# Nanobody variants against a Methylobacterium DUF6894 domain-containing protein

Target, the DUF6894 domain-containing protein from Methylobacterium: MPRYYFDVQNGDMVCDDRGTECPDLNGVKRHMKELIASLIWNTIQSHRDQLVCRILVRDQNGNVIYMSAVSYNGAWVDFSTRAA

Starting nanobody, numbered sequentially along the chain: QVQLAETGGGLVQPGGARTLSCAASESIEFILKMGWYRQAPGKPRELVAEIGLKGRINYGDSLKGRFTISRDNAANTVNLQMNNLAPEDTALYYCNAELIDFVRRLDYWGQGTQVTVSS

Folding the sequences together gives this model.
Amino acid sequence: MPRYYFDVQNGDMVCDDRGTECPDLNGVKRHMKELIASLIWNTIQSHRDQLVCRILVRDQNGNVIYMSAVSYNGAWVDFSTRAA
Amino acid sequence: QVQLAETGGGLVQPGGARTLSCAASESIEFILKMGWYRQAPGKPRELVAEIGLKGRINYGDSLKGRFTISRDNAANTVNLQMNNLAPEDTALYYCNAELIDFVRRLDYWGQGTQVTVSS
């Protein structure tokens, strides 16, 4: 079964050394969705309001075959001052 | 920080069965991958089974058919059912959780639970 590597880039590259076996490109997309869900969840659970990164999918030859950009940004607002 | 606690190890007769359980200190619902690894004396640590966030399973090459991994999000556990155990299955079995923080990849490991198959 082909193995794919899901690197996360936020300035620096966080390489995926283990990889994940995916039977086809639909399997790659399914794992991408899981990865994005996990990233956002862990950011929120770490009390962070900011996540901006790219996910690069490499095949076994090292070729990048897919890329996704992920952004989560939260901010407190004060509605009592917005009338100005 | 995820803490993992393995249970279910011990001595078993050849051909026997055993279920290992890994309890997590936090919800496992959004953990990218959880799994079981084992290390026999003098051998490198090897994948036994892993299960993804949506339940996708991969088994170590020689283990498919005898071992079954499952996750129970309500109980917050990942379980490994081992059947038809043989002396070569004797090892320290570790629970692993792979988390991804945008700054780094994080691996959380349990202390391990020993499974010993007598001859």
């Amino acid at each position: 079964m082909p193995r794919y590597y899901f690197d996360v880039q936020n300035g620096d590259m966080v390489c995926d050394d283990r990889g994940t076996e995916c039977p086809d490109l639909n399997g790659v997309k399914r794992h991408m969705k899981e990865l994005i869900a996990s990233l956002i969840w862990n950011t929120i659970q770490s009390h962070r309001d900011q996540l901006v990164c790219r996910i690069l999918v490499r095949d076994q030859n090292g070729n990048v075959i897919y890329m996704s950009a992920v952004s989560y940004n939260g901010a407190w607002v004060d509605f009592s001052t917005r009338a100005a | 920080q995820v803490q993992l606690a393995e249970t279910g190890g011990g001595l078993v007769q050849p051909g026997g069965a055993r279920t290992l359980s890994c309890a997590a200190s936090e919800s496992i619902e959004f953990i990218l991958k959880m799994g079981w690894y084992r290390q026999a004396p003098g051998k490198p640590r090897e994948l036994v089974a892993e299960i993804g966030l949506k339940g996708r399973i991969n088994y170590g090459d020689s283990l498919k058919g005898r071992f079954t991994i499952s996750r129970d999000n309500a109980a917050n556990t990942v379980n490994l059912q081992m059947n038809n155990l043989a002396p070569e299955d004797t090892a320290l079995y570790y629970c692993n959780a792979e988390l991804i923080d945008f700054v780094r990849r994080l691996d959380y490991w349990g202390q391990g639970t020993q499974v010993t198959v007598s001859s």

All structures and effects described here come from computational predictions of the binding interface, not from measurements.

## Step 1: position 99

Changing leucine 99 to proline in the binder's CDR3 is disfavored by the calculation. Neither version docks reliably, so contacts offer no explanation. The starting design remains the current lead.

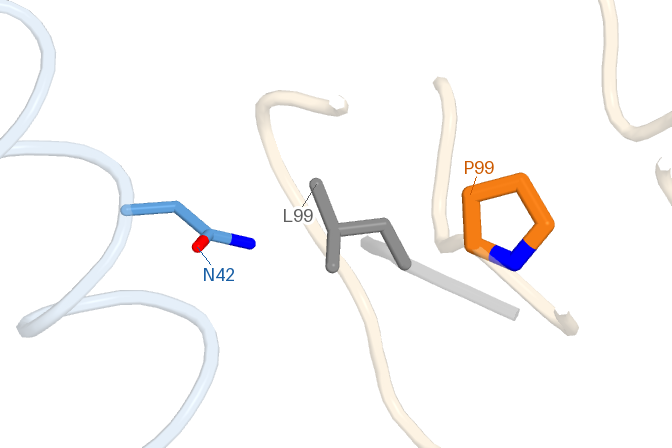
Leucine 99 to proline near target Asn42, with the old side chain gray, the new one orange and the target blue. In every panel, a dashed line is a polar contact in that particular model; only those that persist from model to model count as bonds in the text.

## Step 2: position 99

Changing leucine 99 to arginine ranks better. A credible pose emerges, with Arg99 hydrogen-bonding to target Asn42, which the long polar side chain may help establish. This variant becomes the current lead.

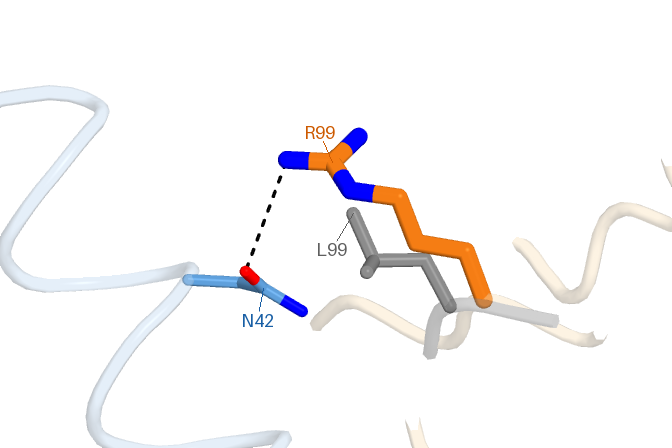
Leucine 99 to arginine, with target Asn42.

## Step 3: position 55

Changing glycine 55 to aspartate in CDR2 has essentially no predicted effect. Both residues only graze target Glu34, perhaps explaining why the added negative charge is tolerated. Gly55 stays.

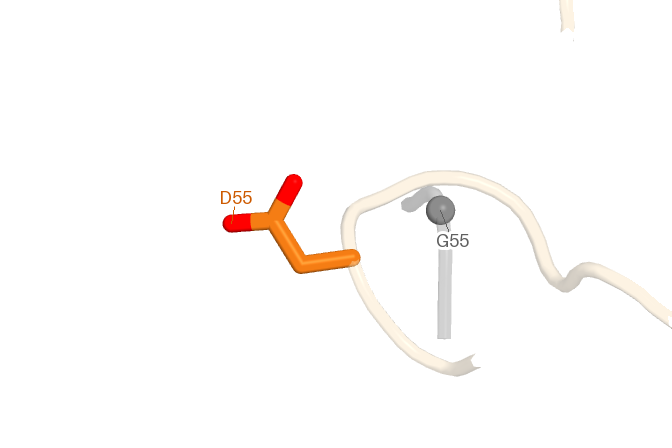
Glycine 55 to aspartate, with no target residue near enough to draw.

## Step 4: position 54

Changing lysine 54 to leucine in CDR2 is predicted to strengthen binding. Leucine keeps the contact and backbone hydrogen bond with target Glu34 and also rests against target Lys33, whose aliphatic stem probably suits an uncharged neighbor. Binder Arg56 gains a backbone hydrogen bond to Glu34, while Arg99 loses its bond. The current lead adopts Leu54.

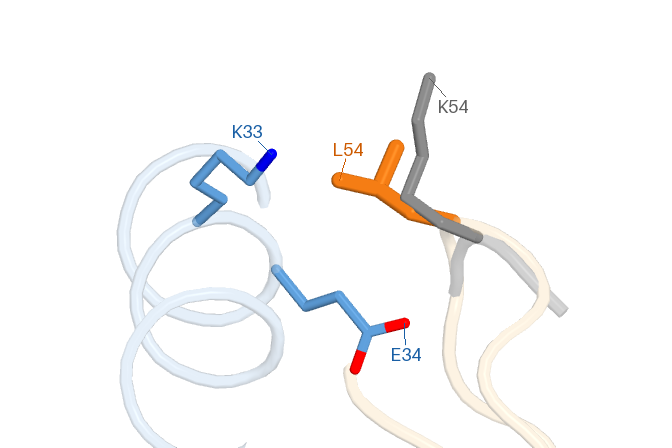
Lysine 54 to leucine, with target Lys33 and Glu34.

## Step 5: position 105

Changing arginine 105 to asparagine in CDR3 ranks far worse. Arginine forms a salt bridge with target Asp16 and a hydrogen bond to the backbone of target Phe6. Asparagine, apparently too short and lacking the charge, only brushes Asp16. Arg105 stays.

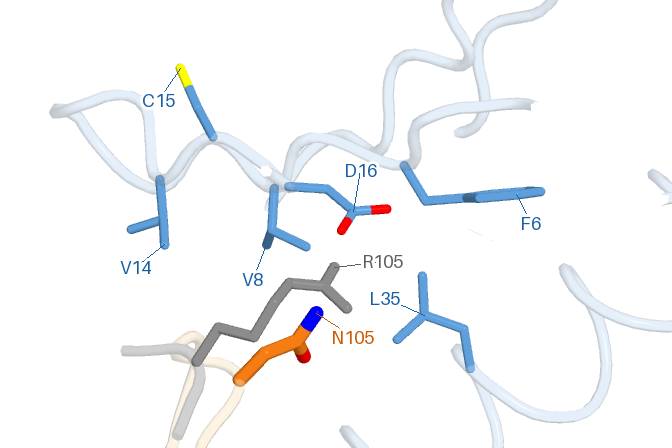
Arginine 105 to asparagine, with target Phe6, Val14 and Asp16.

## Step 6: positions 56 and 102

Changing arginine 56 to serine in CDR2 and phenylalanine 102 to valine in CDR3 leaves the ranking about level. Ser56 adds contact with target Arg30 and a further hydrogen bond to target Glu34. Val102 trades target Arg48 for Asn10 and Cys53. The individual effects may be small or may cancel, and neither change is kept.

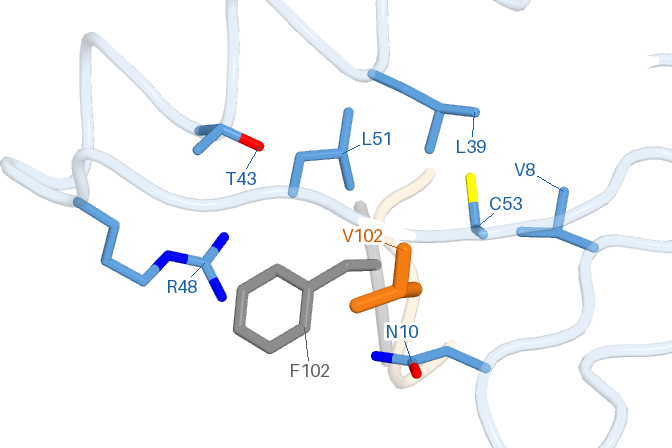
Phenylalanine 102 to valine, with target Asn10, Arg48 and Cys53.

## Step 7: positions 32 and 102

Changing leucine 32 to asparagine in CDR1 and phenylalanine 102 to serine is strongly disfavored. Leu32 nestles among target His31, Glu34, Leu35 and Ser38, whereas asparagine reaches only Ser38. Ser102 meets target Asn10 instead of Arg48. Lost hydrophobic packing is a plausible cause, though this step cannot separate the changes. Both are dropped.

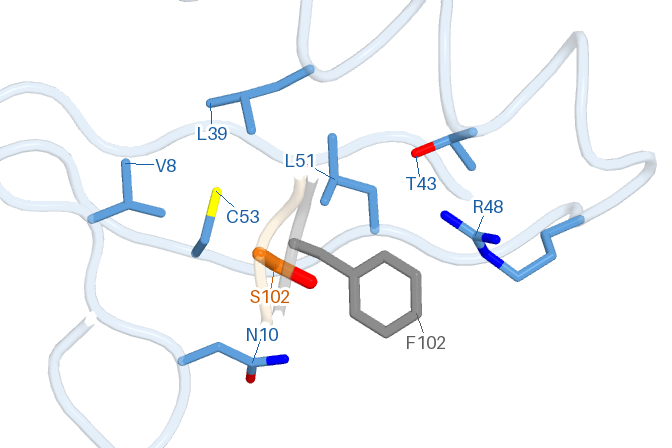
Phenylalanine 102 to serine, with target Asn10 and Arg48.

## Step 8: position 32

Changing leucine 32 to phenylalanine is expected to reduce affinity sharply. The ring touches the same target residues, but binder Phe30 loses its backbone hydrogen bond to target Ser38, and binder Lys33 its bond to the target Gly19 backbone. The extra bulk may displace CDR1. Leu32 stays.

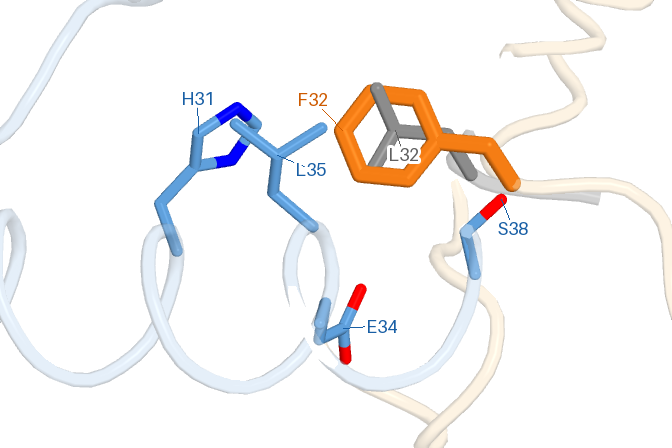
Leucine 32 to phenylalanine, with target His31, Glu34, Leu35 and Ser38.

## Step 9: positions 32 and 102

For leucine 32 to isoleucine with phenylalanine 102 to leucine, the predicted effect is strongly negative. Ile32 loses target Ser38, and Leu102 exchanges target Arg48 for Asn10, Leu51 and Cys53. Isoleucine's branching close to the backbone may fit poorly, but neither change is isolated. The current lead stands.

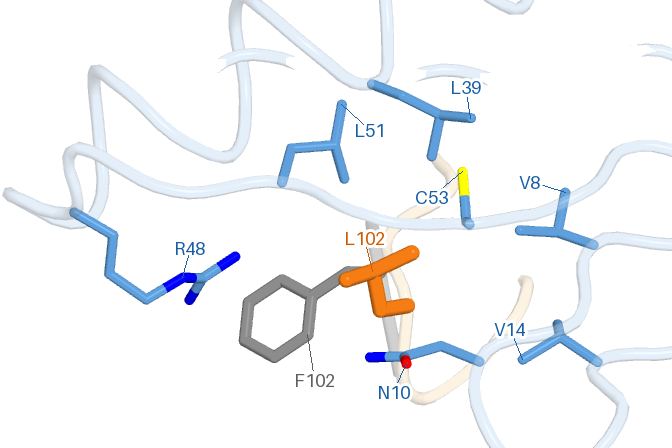
Phenylalanine 102 to leucine, with target Asn10, Arg48, Leu51 and Cys53.

## Step 10: positions 30 and 54

Changing phenylalanine 30 to arginine in CDR1 and leucine 54 to phenylalanine ranks about the same. Binder Arg30 still lies against target Trp41, giving up the backbone bond to Ser38 for contact with Gln45 and a hydrogen bond to Asn42. Phe54 extends to target Ala37. The added contacts bring no net gain, and neither change is kept.

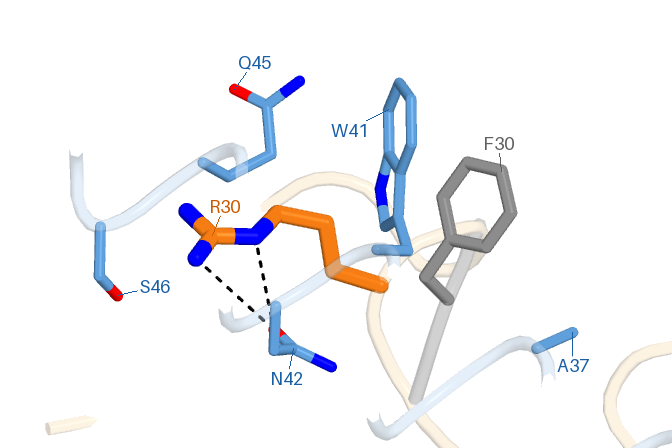
Phenylalanine 30 to arginine, with target Trp41, Asn42 and Gln45.

## Step 11: position 32

Changing leucine 32 to asparagine alone is predicted to weaken binding greatly. Contacts with target His31, Glu34 and Leu35 again disappear, as does the bond from binder Lys33 to target Gly19. This change could therefore account for the loss in step 7, probably because a small amide cannot replace leucine's hydrophobic fit. It is discarded.

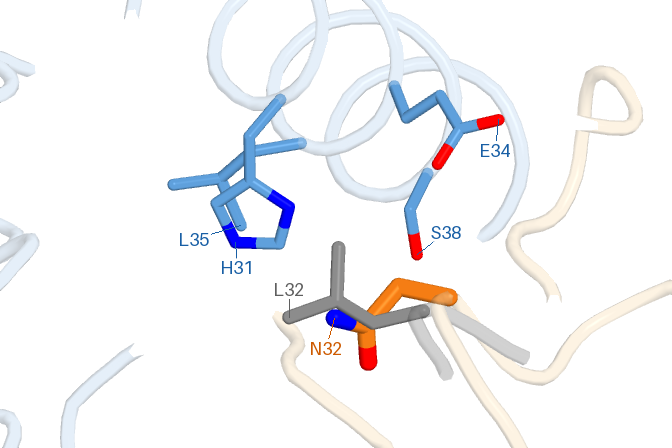
Leucine 32 to asparagine, with target His31, Glu34, Leu35 and Ser38.

## Step 12: positions 52 and 98

Changing glycine 52 to aspartate in CDR2 and glutamate 98 to aspartate in CDR3 ranks far worse. In the current lead, Gly52 skims target Glu34 and Glu98 lies near the like-charged target Asp16. The variant cannot be placed reliably, so crowding or repulsion at Glu34 is only a guess. Both changes are dropped.

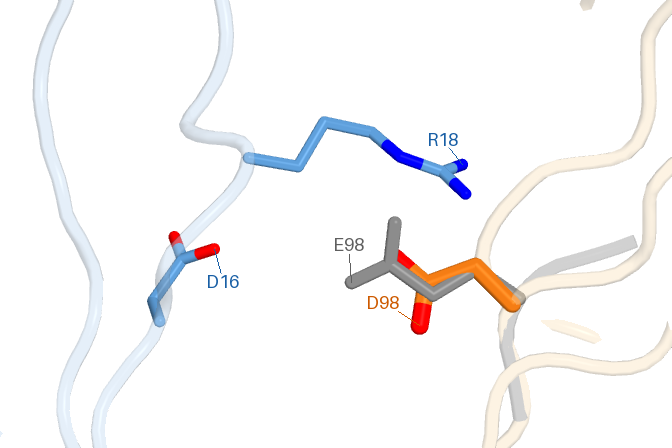
Glutamate 98 to aspartate, with target Asp16 and Arg18.

## Step 13: positions 30 and 56

Changing phenylalanine 30 to aspartate and arginine 56 to tyrosine is strongly favored by the calculation. Asp30 keeps contact with target Trp41, now joined by binder Glu29, but loses the backbone bond to Ser38. Tyr56 retains the backbone bond to target Glu34, lies against target Arg30 and Glu34, and hydrogen-bonds to target Lys33.

A neutral ring with a hydroxyl plausibly suits this charged helix better than arginine, although the credit cannot be divided between the changes. Both enter the current lead.

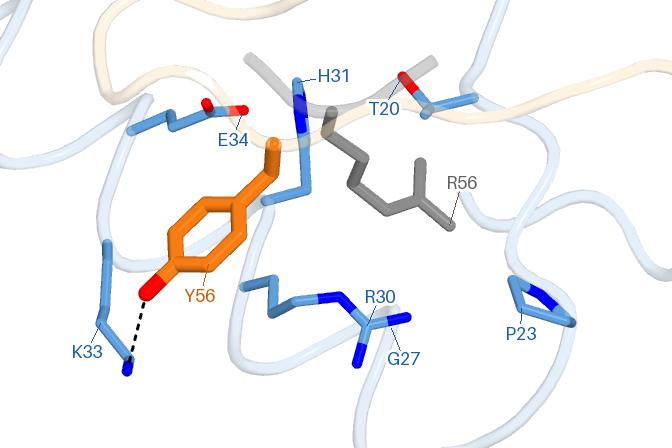
Arginine 56 to tyrosine, with target Arg30, Lys33 and Glu34.

## Step 14: positions 52 and 102

Changing glycine 52 to lysine and phenylalanine 102 to valine is expected to reduce affinity considerably. Lys52 gains contacts with target His31 and Glu34, but binder Lys33 and Leu53 lose target Gly19 and Trp41, respectively. Val102 loses target Arg48 and a backbone bond to Asn42. Since valine was tolerated in step 6, albeit in a different context, crowding by lysine seems the likelier cause. Neither is kept.

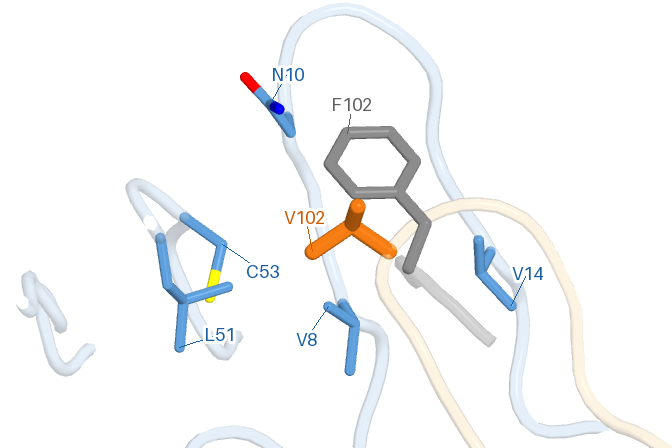
Phenylalanine 102 to valine near target Asn10 and Cys53, with the old binder overlaid on the new pose.

## Step 15: position 105

The predicted effect of arginine 105 to tyrosine is negative. Tyrosine preserves the hydrogen bond to the target Phe6 backbone and lies along Val14, Cys15 and Asp16, but forms no salt bridge. Together with step 5, this suggests that both reach and positive charge matter. Arg105 stays.

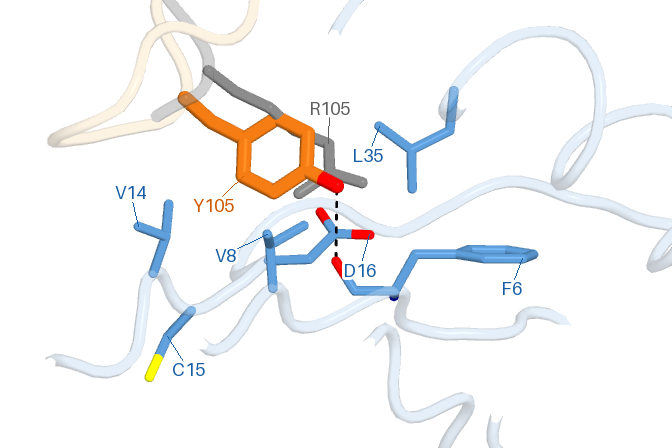
Arginine 105 to tyrosine, with target Phe6, Val14, Cys15 and Asp16.

## Step 16: position 103

Changing valine 103 to arginine in CDR3 ranks worse. Valine sits against target Val8 and Asn10, while arginine loses both and only grazes Val14. The site appears to prefer a compact nonpolar group, and Val103 stays.

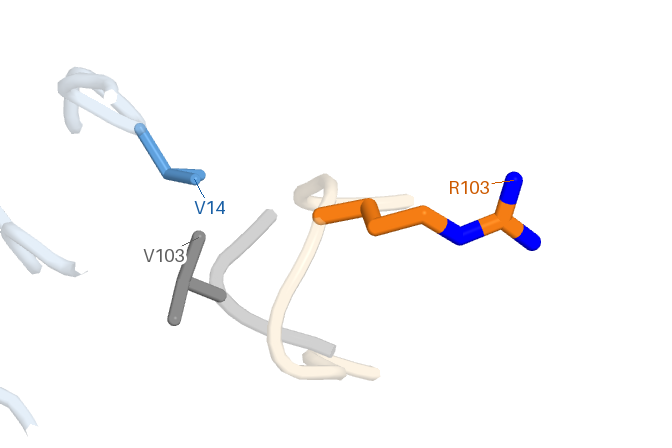
Valine 103 to arginine near target Val14, with the old binder overlaid on the new pose.

## Step 17: positions 55 and 107

Changing glycine 55 to arginine and aspartate 107 to lysine in CDR3 is heavily disfavored. In the current lead, the Gly55 backbone hydrogen-bonds to target Glu34 and Asp107 forms a salt bridge with target Arg18. The variant has no dependable pose. Charge reversal beside Arg18 is a plausible but unisolated cause, and both changes are dropped.

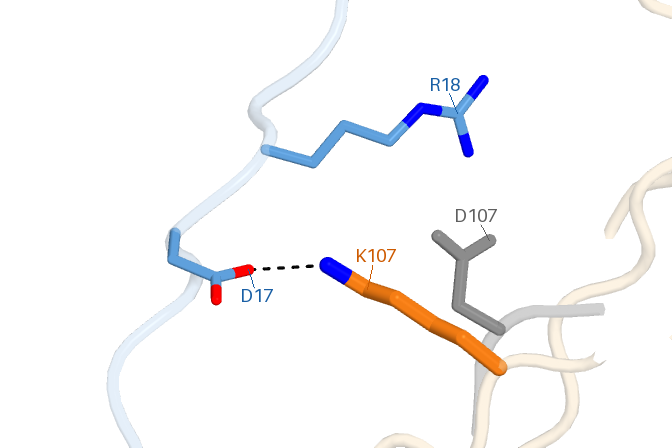
Aspartate 107 to lysine, with target Asp17 and Arg18.

## Step 18: positions 53 and 100

Changing leucine 53 to isoleucine in CDR2 and isoleucine 100 to valine in CDR3 is about neutral in the calculation. Ile53 keeps target Trp41 but trades Ala37 and Ser38 for closer contact with Glu34. Val100 loses target Leu35 while holding Ser38, Leu39 and Asn42. These similar aliphatic residues seem to be tolerated together, and the current lead stands.

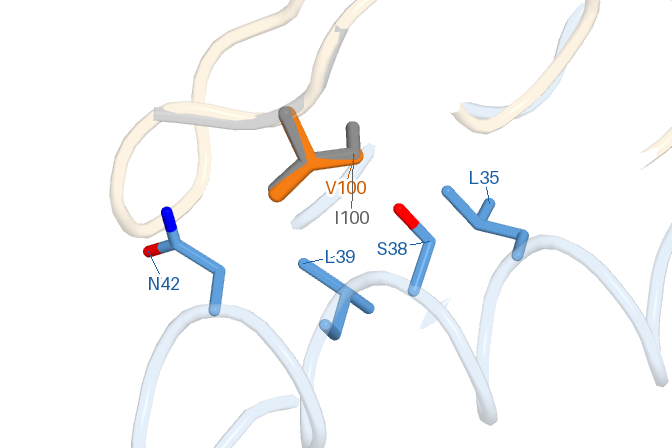
Isoleucine 100 to valine, with target Leu35, Ser38, Leu39 and Asn42.

## Step 19: position 107

Changing aspartate 107 to glutamate leaves predicted binding essentially unchanged. The salt bridge to target Arg18 survives, and Glu107 gains packing against that arginine as binder Glu98 loses it. Charge appears to matter more than length here. Asp107 stays.

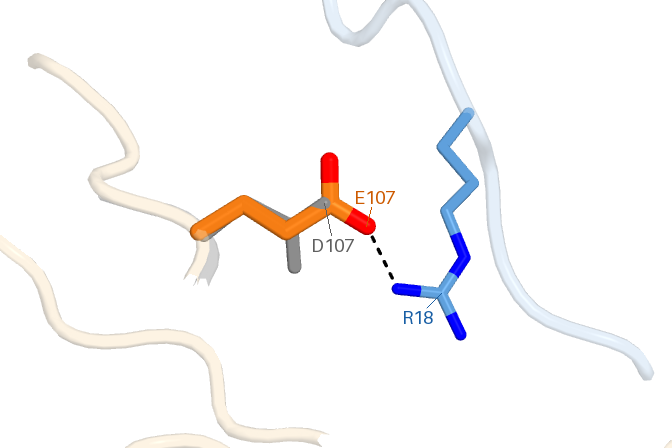
Aspartate 107 to glutamate, with target Arg18.

## The resulting design

The best design overall is that of step 13, which carries Asp30, Leu54, Tyr56 and Arg99. It ranks far better than the start, and its interface is predicted with confidence.

Final nanobody: QVQLAETGGGLVQPGGARTLSCAASESIEDILKMGWYRQAPGKPRELVAEIGLLGYINYGDSLKGRFTISRDNAANTVNLQMNNLAPEDTALYYCNAERIDFVRRLDYWGQGTQVTVSS

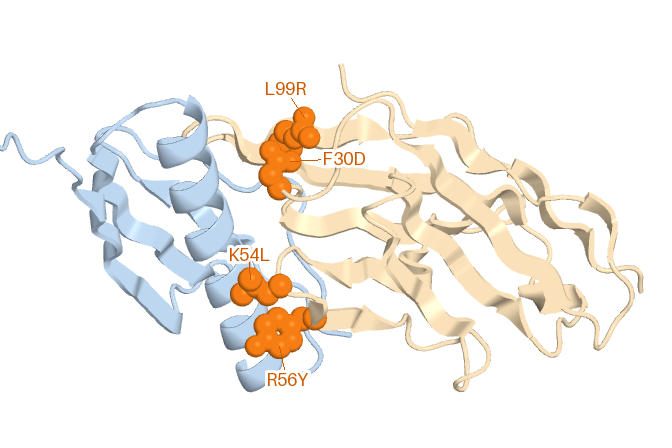
The final complex, with the target pale blue, the binder pale orange and side chains that differ from the start as orange spheres.

## What the predictions favor

Along the target helix from Arg30 to Asn42, the predictions favor closely fitted hydrophobic side chains. Binder position 32 needs leucine, with aliphatic residues at 53 and 100 and leucine or perhaps phenylalanine at 54. The CDR2 backbone hydrogen-bonds to target Glu34, and Tyr56 is favored in combination with Asp30. Arg99 is favored over leucine, though its lack of final contacts leaves the reason unclear.

Beside the helix, the calculation favors arginine at binder position 105 for target Asp16 and Phe6, an acidic residue at 107 for target Arg18, and compact valine at 103 for target Val8.

The changes to avoid are polar or bulkier residues at binder position 32, neutral replacements for Arg105, arginine at 103 and proline at 99. Charged replacements for Gly52 and a positive charge at 107 also look unfavorable, although they appear only alongside other changes.